The surface of 8-oxo-dGTP diphosphatase from Tindallia considered here poses a mixed chemical problem. Aliphatic and aromatic side chains lie among exposed carboxylates and loop backbone, so a binder must cover nonpolar surface without stranding polar groups away from water. The starting point is a 67-residue minibinder that presents two helices to this site. All structures and outcomes below are computed predictions, and none comes from a measured affinity.

Target sequence: MIHVTAAILRNESNKILIARRPPGKNLAGYWEFPGGKIEENESPEESLKRELKEEMNITVEVGKQLGETTHTYDTFTVHLMLYETALLSGDIQLKEHDRMAWVAAEELLDYLMAPADLPMIENLINTD

Starting binder: QEEDEDDIDDEAFAAAREAMEQAERMLERLAARGSDPKIIKRLRRFLAKATQRLQQALERRARARRQ

Predicted structure:
């Protein structure tokens, strides 16, 4: 089982940040909420702060957990934990992803979102 | 993460299958609820994209298994 954290990071227009996985990687071309695997001896909050600094060069505040899901693929299982996240400082620099977008919750489905994210997208759309 | 071609193709197949299955389940729930037609339309487009990815993954997987 792989433990993954992901951020719901909203801008002033209440749009949510998503990013596209680059060519040559698994799930290339899928869009996802930014985040990554939790490392040994790391809390989910520490993981998100580290991942957003590494992937996008921003400093964030991690808020409440918005949900979690466990998803079993043919060969592995993902435990995804989603957190409210706020930008504290920095301008986004894409260091791993090849594209980014600020997207209203009801428009997230216009993007090919990673399957592990879909249950949370339904929740986000329903609360708008 | 280090992966060989077979592992990459298997993960791509699994992801595409799951995207299609999740979108189908979501479509059923939203349709039953009478959700906004614009959201339903977006979800149908998403499902079409996921189905295309599944077909591509199946084709790659079939080629890899024949080699």
């Amino acid at each position: 089982m792989i433990h993954v954290t992901a951020a719901i990071l909203r801008n002033e227009s209440n749009k949510i940040l998503i990013a596209r996985r680059p060519p040559g990687k698994n799930l290339a071309g899928y869009w996802e909420f930014p985040g990554g695997k939790i490392e040994e001896n790391e809390s989910p909050e520490e993981s998100l702060k580290r991942e957003l600094k590494e992937e996008m060069n921003i400093t964030v505040e991690v808020g409440k957990q918005l949900g979690e899901t466990t998803h079993t693929y043919d060969t592995f299982t993902v435990h995804l934990m989603l957190y409210e996240t706020a930008l504290l400082s920095g301008d986004i620099q894409l260091k791993e992803h090849d594209r980014m977008a600020w997207v209203a919750a009801e428009e997230l489905l216009d993007y090919l979102m990673a399957p592990a994210d879909l249950p949370m997208i339904e929740n986000l759309i329903n609360t708008d | 993460q280090e992966e060989d071609e077979d592992d990459i193709d298997d993960e791509a197949f699994a992801a595409a299958r799951e995207a299609m299955e999740q979108a189908e389940r979501m479509l059923e729930r939203l349709a039953a609820r009478g959700s906004d037609p614009k959201i339903i339309k977006r979800l149908r487009r998403f499902l079409a994209k996921a189905t295309q990815r599944l077909q591509q993954a199946l084709e790659r997987r079939a080629r890899a298994r024949r080699q």

Each candidate is built on the best design so far, called the reference, and compared with it. Mutated positions always belong to the binder.

## Candidate 1: positions 15 and 53

Introducing alanine 15 to isoleucine and arginine 53 to alanine raises the binder's predicted affinity. On the first helix, Ala15 only grazes target Leu27, Tyr30 and Pro115, whereas isoleucine packs against all three. On the second, Ala53 gives up most of the arginine's contact with target Leu112. Better filling of a nonpolar patch is the likely explanation, although neither mutation is tested alone. Both pass into the new reference.

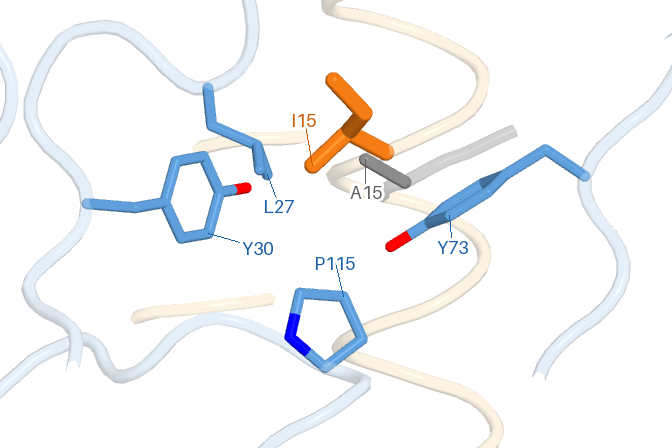
Alanine 15 to isoleucine, with the old side chain in gray, the new in orange, and target Leu27, Tyr30, Tyr73 and Pro115 in blue. Here and below, any dashes link polar atoms that lie close in one sampled model; the text counts only contacts that most of the models share.

## Candidate 2: positions 18, 19 and 26

Introduced into the reference, glutamate 18 to valine, alanine 19 to phenylalanine and methionine 26 to asparagine produce a large predicted loss in binding. No reliable complex emerges. In the reference, Glu18 lies against target His71 and Pro115, Ala19 against Pro115, and Met26 against Glu122. A phenyl ring may crowd the proline, but the three effects cannot be separated.

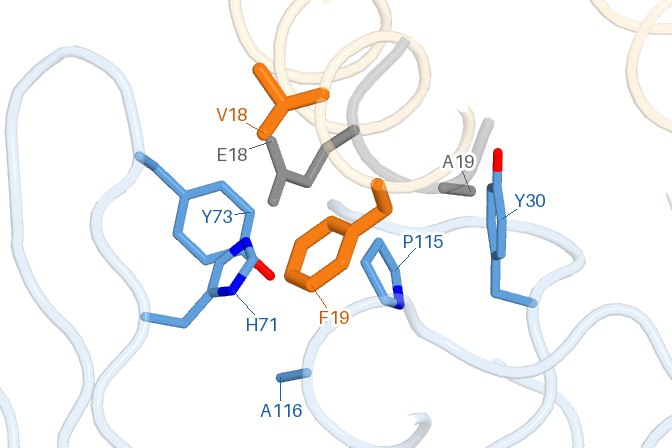
Alanine 19 to phenylalanine and glutamate 18 to valine, overlaid on the earlier pose near target Tyr30, His71, Tyr73 and Pro115.

## Candidate 3: positions 18 and 43

In terms of predicted binding, glutamate 18 to glutamine with leucine 43 to glutamate is a long step backward, leaving the binder's placement uncertain. The first mutation preserves side-chain size beside target His71 and Pro115. The second puts a charge where leucine packed on target Leu109, plausibly the costlier change because carboxylates resist losing their water.

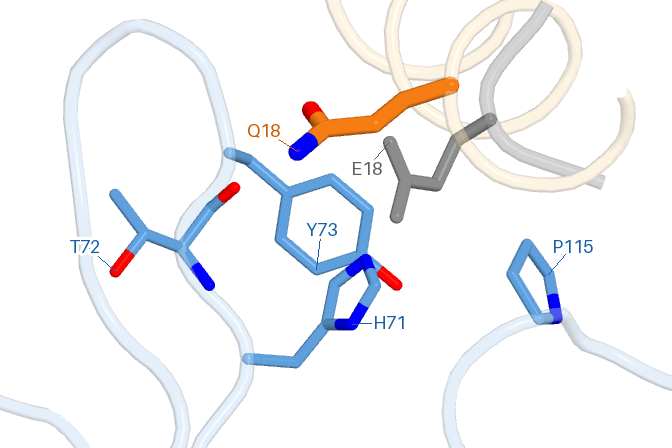
Glutamate 18 to glutamine, superimposed on the earlier pose beside target His71, Thr72, Tyr73 and Pro115.

## Candidate 4: position 26

The modelled grip of the methionine 26 to isoleucine variant loosens sharply. Isoleucine keeps the contact with target Glu122 and adds Leu118, while binder Gln22 gains packing on target Leu118 and Pro119. These contacts do not explain the loss. A flexible, unbranched chain may simply fit this helical position better.

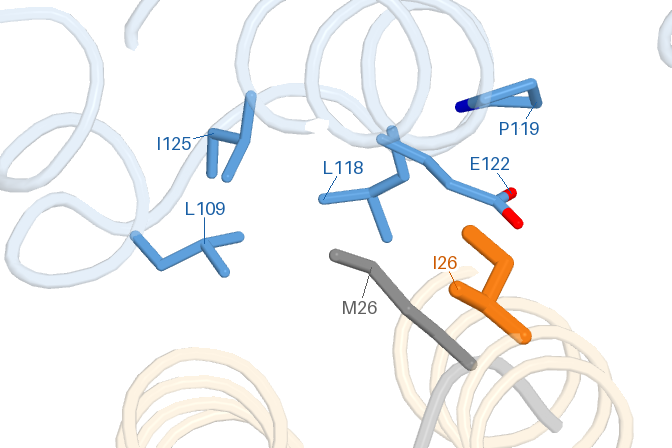
Methionine 26 to isoleucine among target Leu109, Leu118, Pro119, Glu122 and Ile125.

## Candidate 5: positions 15 and 46

As for isoleucine 15 to valine with phenylalanine 46 to isoleucine, the binder is predicted to bind far worse, and no dependable pose results. Both mutations shrink a packed side chain. Ile15 covers target Leu27, Tyr30 and Pro115, while Phe46 spans Leu109, Tyr111, Leu112, Met113 and Leu118, a breadth that isoleucine probably cannot match.

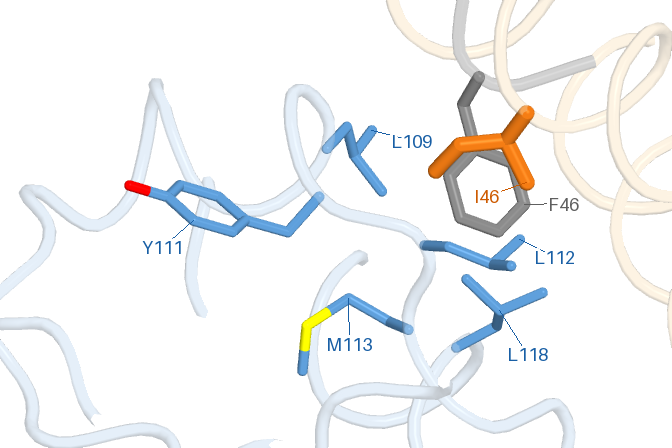
Phenylalanine 46 to isoleucine, facing target Leu109, Tyr111, Leu112, Met113 and Leu118.

## Candidate 6: positions 16 and 29

With alanine 16 to isoleucine and arginine 29 to methionine, computed binding comes out much weaker than for the reference. The model finds no trustworthy arrangement. Ala16 only brushes target Tyr30, but Arg29 forms a salt bridge with target Glu122 that neutral methionine cannot reproduce. Either the added bulk or the lost charge could be responsible.

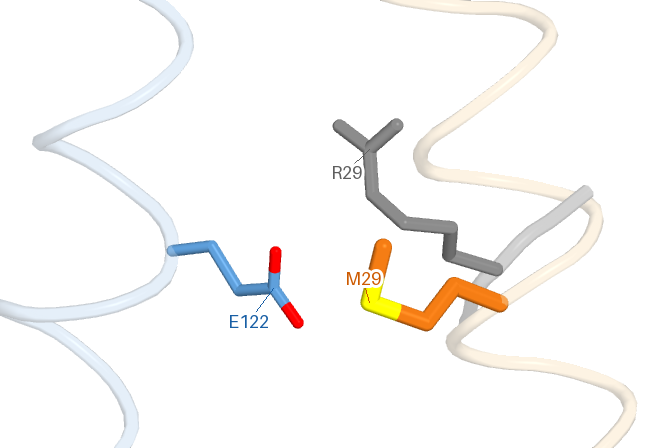
Arginine 29 to methionine opposite target Glu122.

## Candidate 7: positions 22 and 46

Introducing glutamine 22 to tyrosine and phenylalanine 46 to isoleucine greatly lowers predicted affinity, and the docking becomes uncertain. Tyrosine brings a bulky ring to where Gln22 rests on target His71. The ring at 46 is again missing from the nonpolar patch around target Leu112, which strengthens suspicion of that mutation.

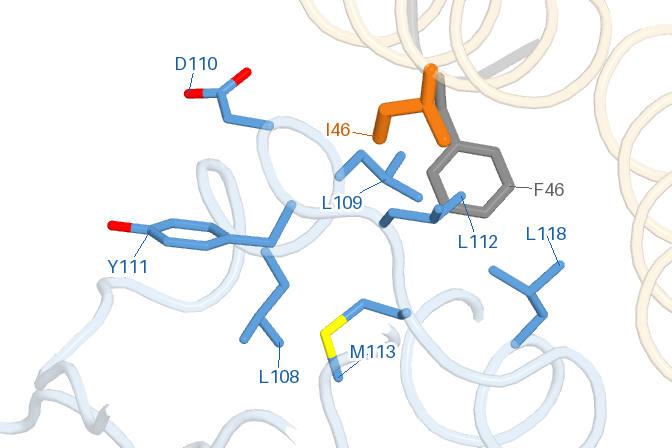
Phenylalanine 46 to isoleucine, placed on the earlier pose near target Leu109, Tyr111, Leu112, Met113 and Leu118.

## Candidate 8: positions 16, 19 and 33

Applied to the reference, alanine 16 to lysine, alanine 19 to serine and arginine 33 to histidine produce a loss in predicted binding. Lys16 still only skims target Tyr30, and Ser19 still packs on Pro115. His33, shorter than arginine and mostly neutral, loses the salt bridge to target Glu122. This is the most evident cost, and a new contact between binder Glu11 and target Phe76 apparently fails to offset it.

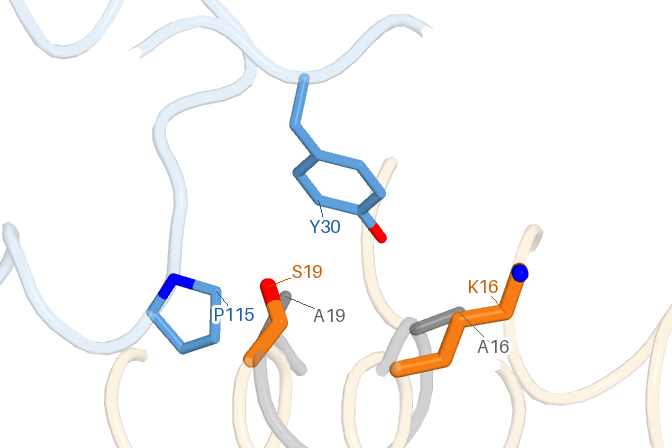
Alanine 19 to serine and alanine 16 to lysine beside target Tyr30 and Pro115.

## Candidate 9: positions 17, 29 and 46

For arginine 17 to lysine, arginine 29 to glutamine and phenylalanine 46 to isoleucine, predicted binding takes a large step backward, with no credible pose. Lysine retains the charge that pairs with target Asp74, but glutamine removes one facing Glu122. Isoleucine at 46 now features in three heavy losses, always with other mutations.

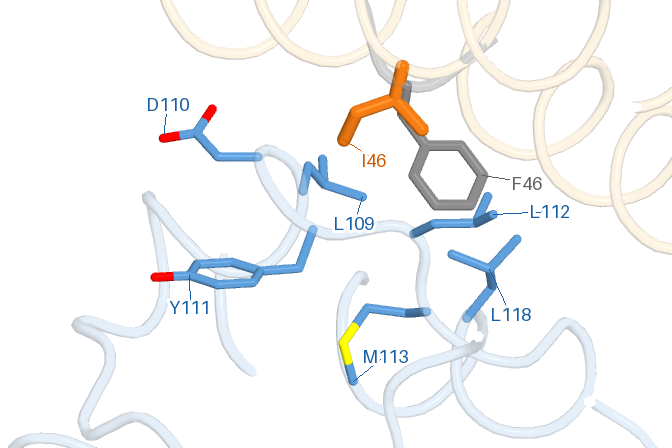
Phenylalanine 46 to isoleucine, laid over the earlier pose near target Leu109, Asp110, Leu112, Met113 and Leu118.

## Candidate 10: positions 8, 29 and 49

The predicted grip of the variant carrying isoleucine 8 to threonine, arginine 29 to tyrosine and lysine 49 to asparagine loosens greatly. Its position on the target is unresolved. In the reference, Ile8 has only marginal contact with target Gly24, as does Lys49 with Asp110 and Leu112. Removing the Arg29 salt bridge to target Glu122 is therefore the likeliest cause.

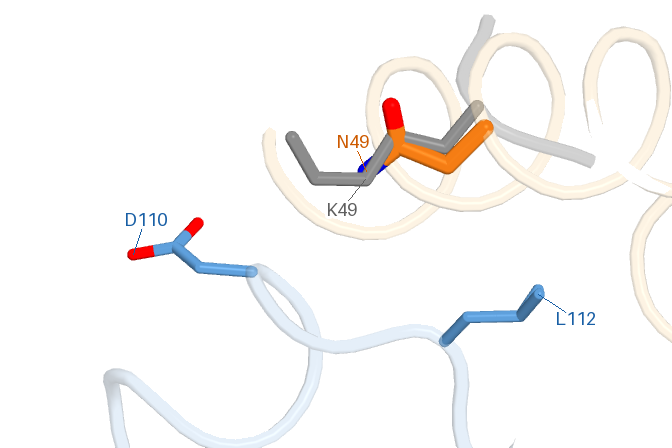
Lysine 49 to asparagine near target Asp110 and Leu112.

## Candidate 11: positions 29, 42 and 43

As for arginine 29 to lysine, arginine 42 to histidine and leucine 43 to methionine, the binder ends up much weaker in prediction and lacks a reliable pose. Arg42 bridges target Glu107 and Asp110 and hydrogen-bonds to the Glu106 backbone, a network that histidine is unlikely to sustain. The milder changes facing target Glu122 and Leu109 may also contribute.

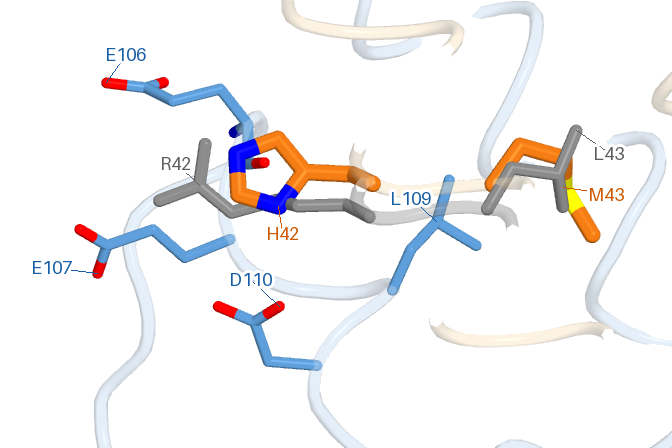
Arginine 42 to histidine and leucine 43 to methionine beside target Glu106, Glu107, Leu109 and Asp110.

## Candidate 12: position 46

With phenylalanine 46 to tyrosine, predicted binding comes out stronger than for the reference. The ring keeps its packing on target Leu112, Met113 and Leu118, though not on Leu109 and Tyr111, and the residue gains a hydrogen bond to the Met113 backbone. Binder Lys49 also settles against target Leu112. The added hydroxyl presumably satisfies a polar backbone group within an otherwise greasy patch. This candidate becomes the reference.

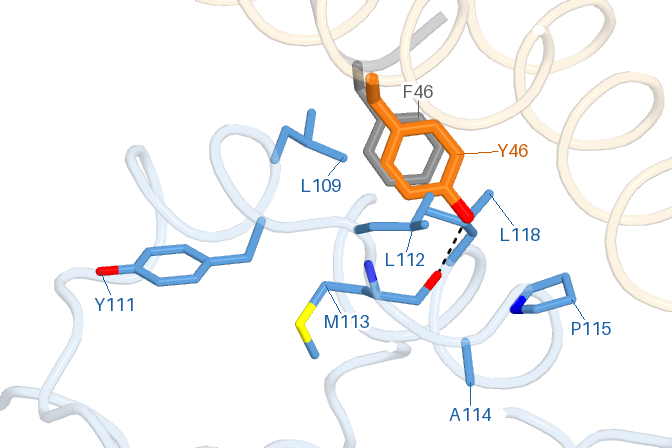
Phenylalanine 46 to tyrosine among target Leu109, Tyr111, Leu112, Met113 and Leu118.

## Candidate 13: positions 29 and 43

Introducing arginine 29 to alanine and leucine 43 to arginine lowers predicted affinity severely. Ala29 loses the salt bridge to target Glu122, and Arg43 forms one instead while still touching Leu109. The first helix gains contacts with target Tyr30 and Leu118, but Ile15 and Glu18 leave Pro115, and Glu18 loses its hydrogen bond to target His71. Relocating the charge thus seems a poor substitute for the original arrangement.

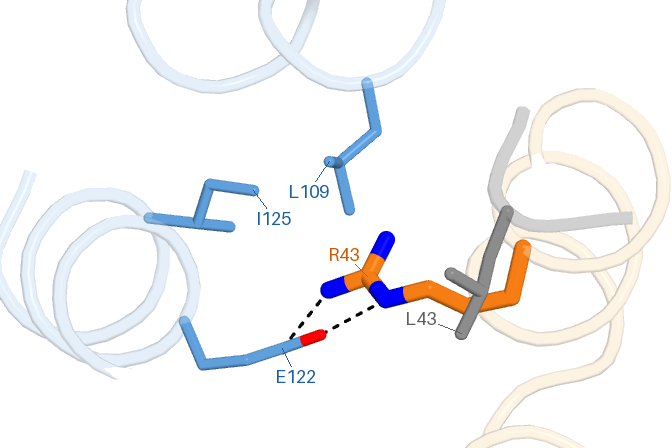
Leucine 43 to arginine near target Leu109, Glu122 and Ile125.

## Candidate 14: positions 17 and 43

Together, arginine 17 to glutamate and leucine 43 to proline produce a large loss in computed binding. The charge reversal ends the salt bridge with target Asp74. Pro43 still meets target Leu109, but proline lacks an amide hydrogen and may distort the helix. Binder Ala14, Ile15 and Ile39 lose target Asp74, Tyr73 and Ile125, respectively, although Met26 gains Leu109 and Leu118.

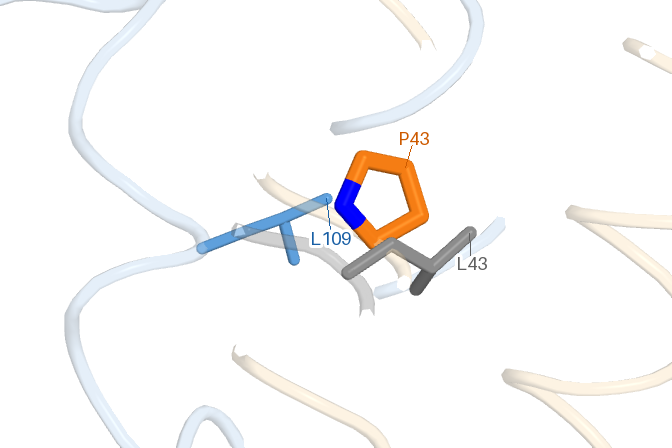
Leucine 43 to proline against target Leu109.

## Candidate 15: position 17

In terms of predicted binding, arginine 17 to alanine is neither a gain nor a loss. The salt bridge to target Asp74 disappears, and the backbone of binder Ala16 gains a hydrogen bond to target Tyr30. Either the ion pair contributes little or the new bond compensates for it. The reference keeps Arg17.

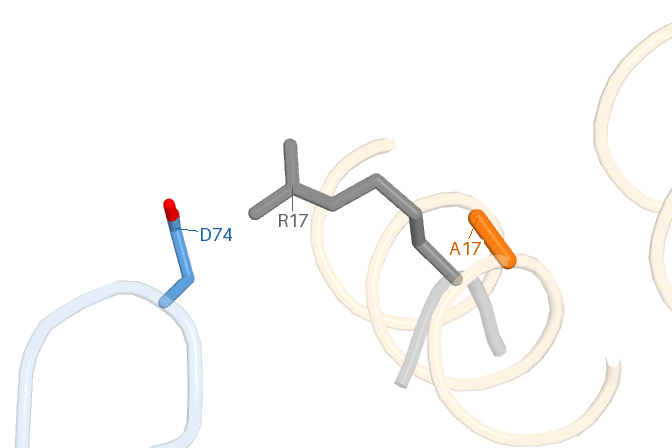
Arginine 17 to alanine opposite target Asp74.

## Candidate 16: positions 18, 45 and 49

The modelled grip of the variant with glutamate 18 to glutamine, arginine 45 to glycine and lysine 49 to methionine tightens. Gln18 retains the hydrogen bond to target His71 and the packing on Tyr73 and Pro115. It also bonds to the Thr72 backbone, plausibly because an amide can donate hydrogen bonds where a carboxylate cannot. Met49 extends its packing from target Leu112 to Asp110 and Tyr111, while Gly45 surrenders a salt bridge to Asp110. Credit cannot be divided among the three, but glutamine's presence here points to Glu43 as the problem in candidate 3. All three mutations are retained.

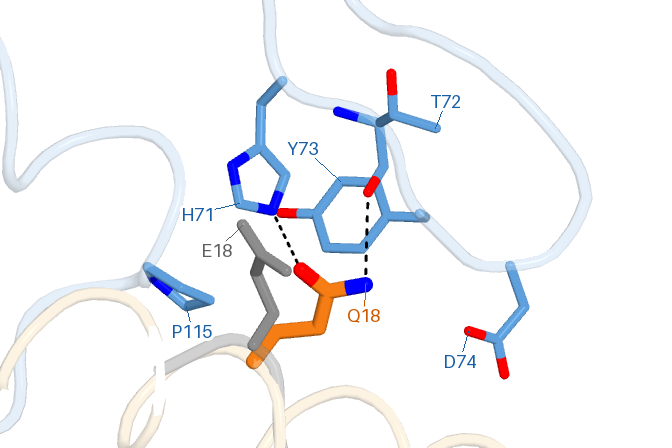
Glutamate 18 to glutamine beside target His71, Thr72, Tyr73 and Pro115.

## The resulting design

Candidate 16 is the best design overall. Relative to the start it carries Ile15, Gln18, Gly45, Tyr46, Met49 and Ala53, and it is predicted to bind far better, through a confidently modelled interface.

Final binder: QEEDEDDIDDEAFAIARQAMEQAERMLERLAARGSDPKIIKRLRGYLAMATQALQQALERRARARRQ

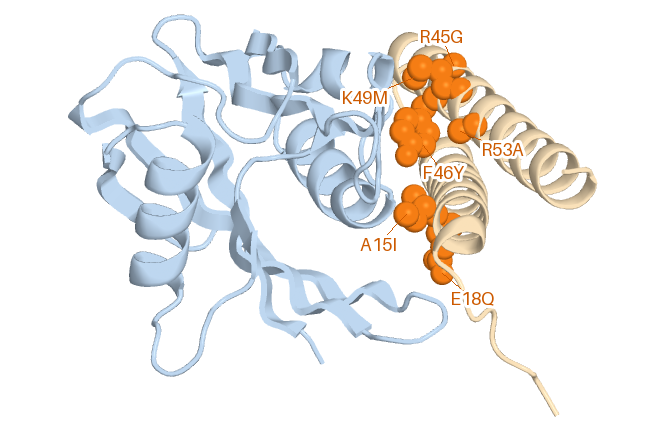
The final complex, with the target in pale blue, the binder in pale orange and side chains that differ from the start as orange spheres.

The predictions favor a binder that fills two nonpolar patches and satisfies the nearby backbone. On the first helix, this means isoleucine at 15 against target Leu27, Tyr30 and Pro115, a hydrogen-bonding side chain such as glutamine at 18, and methionine rather than isoleucine at 26. On the second, it means leucine at 43, methionine at 49 and an aromatic ring at 46, preferably tyrosine for its bond to the target Met113 backbone.

Arginines at 29 and 33, facing target Glu122, and at 42, facing Glu107 and Asp110, appear worth keeping, whereas Arg17 can give way to alanine. The predictions discourage removing those three arginines, shrinking the ring at 46, and placing a charge or proline at 43, although each of these warnings rests on combined mutations.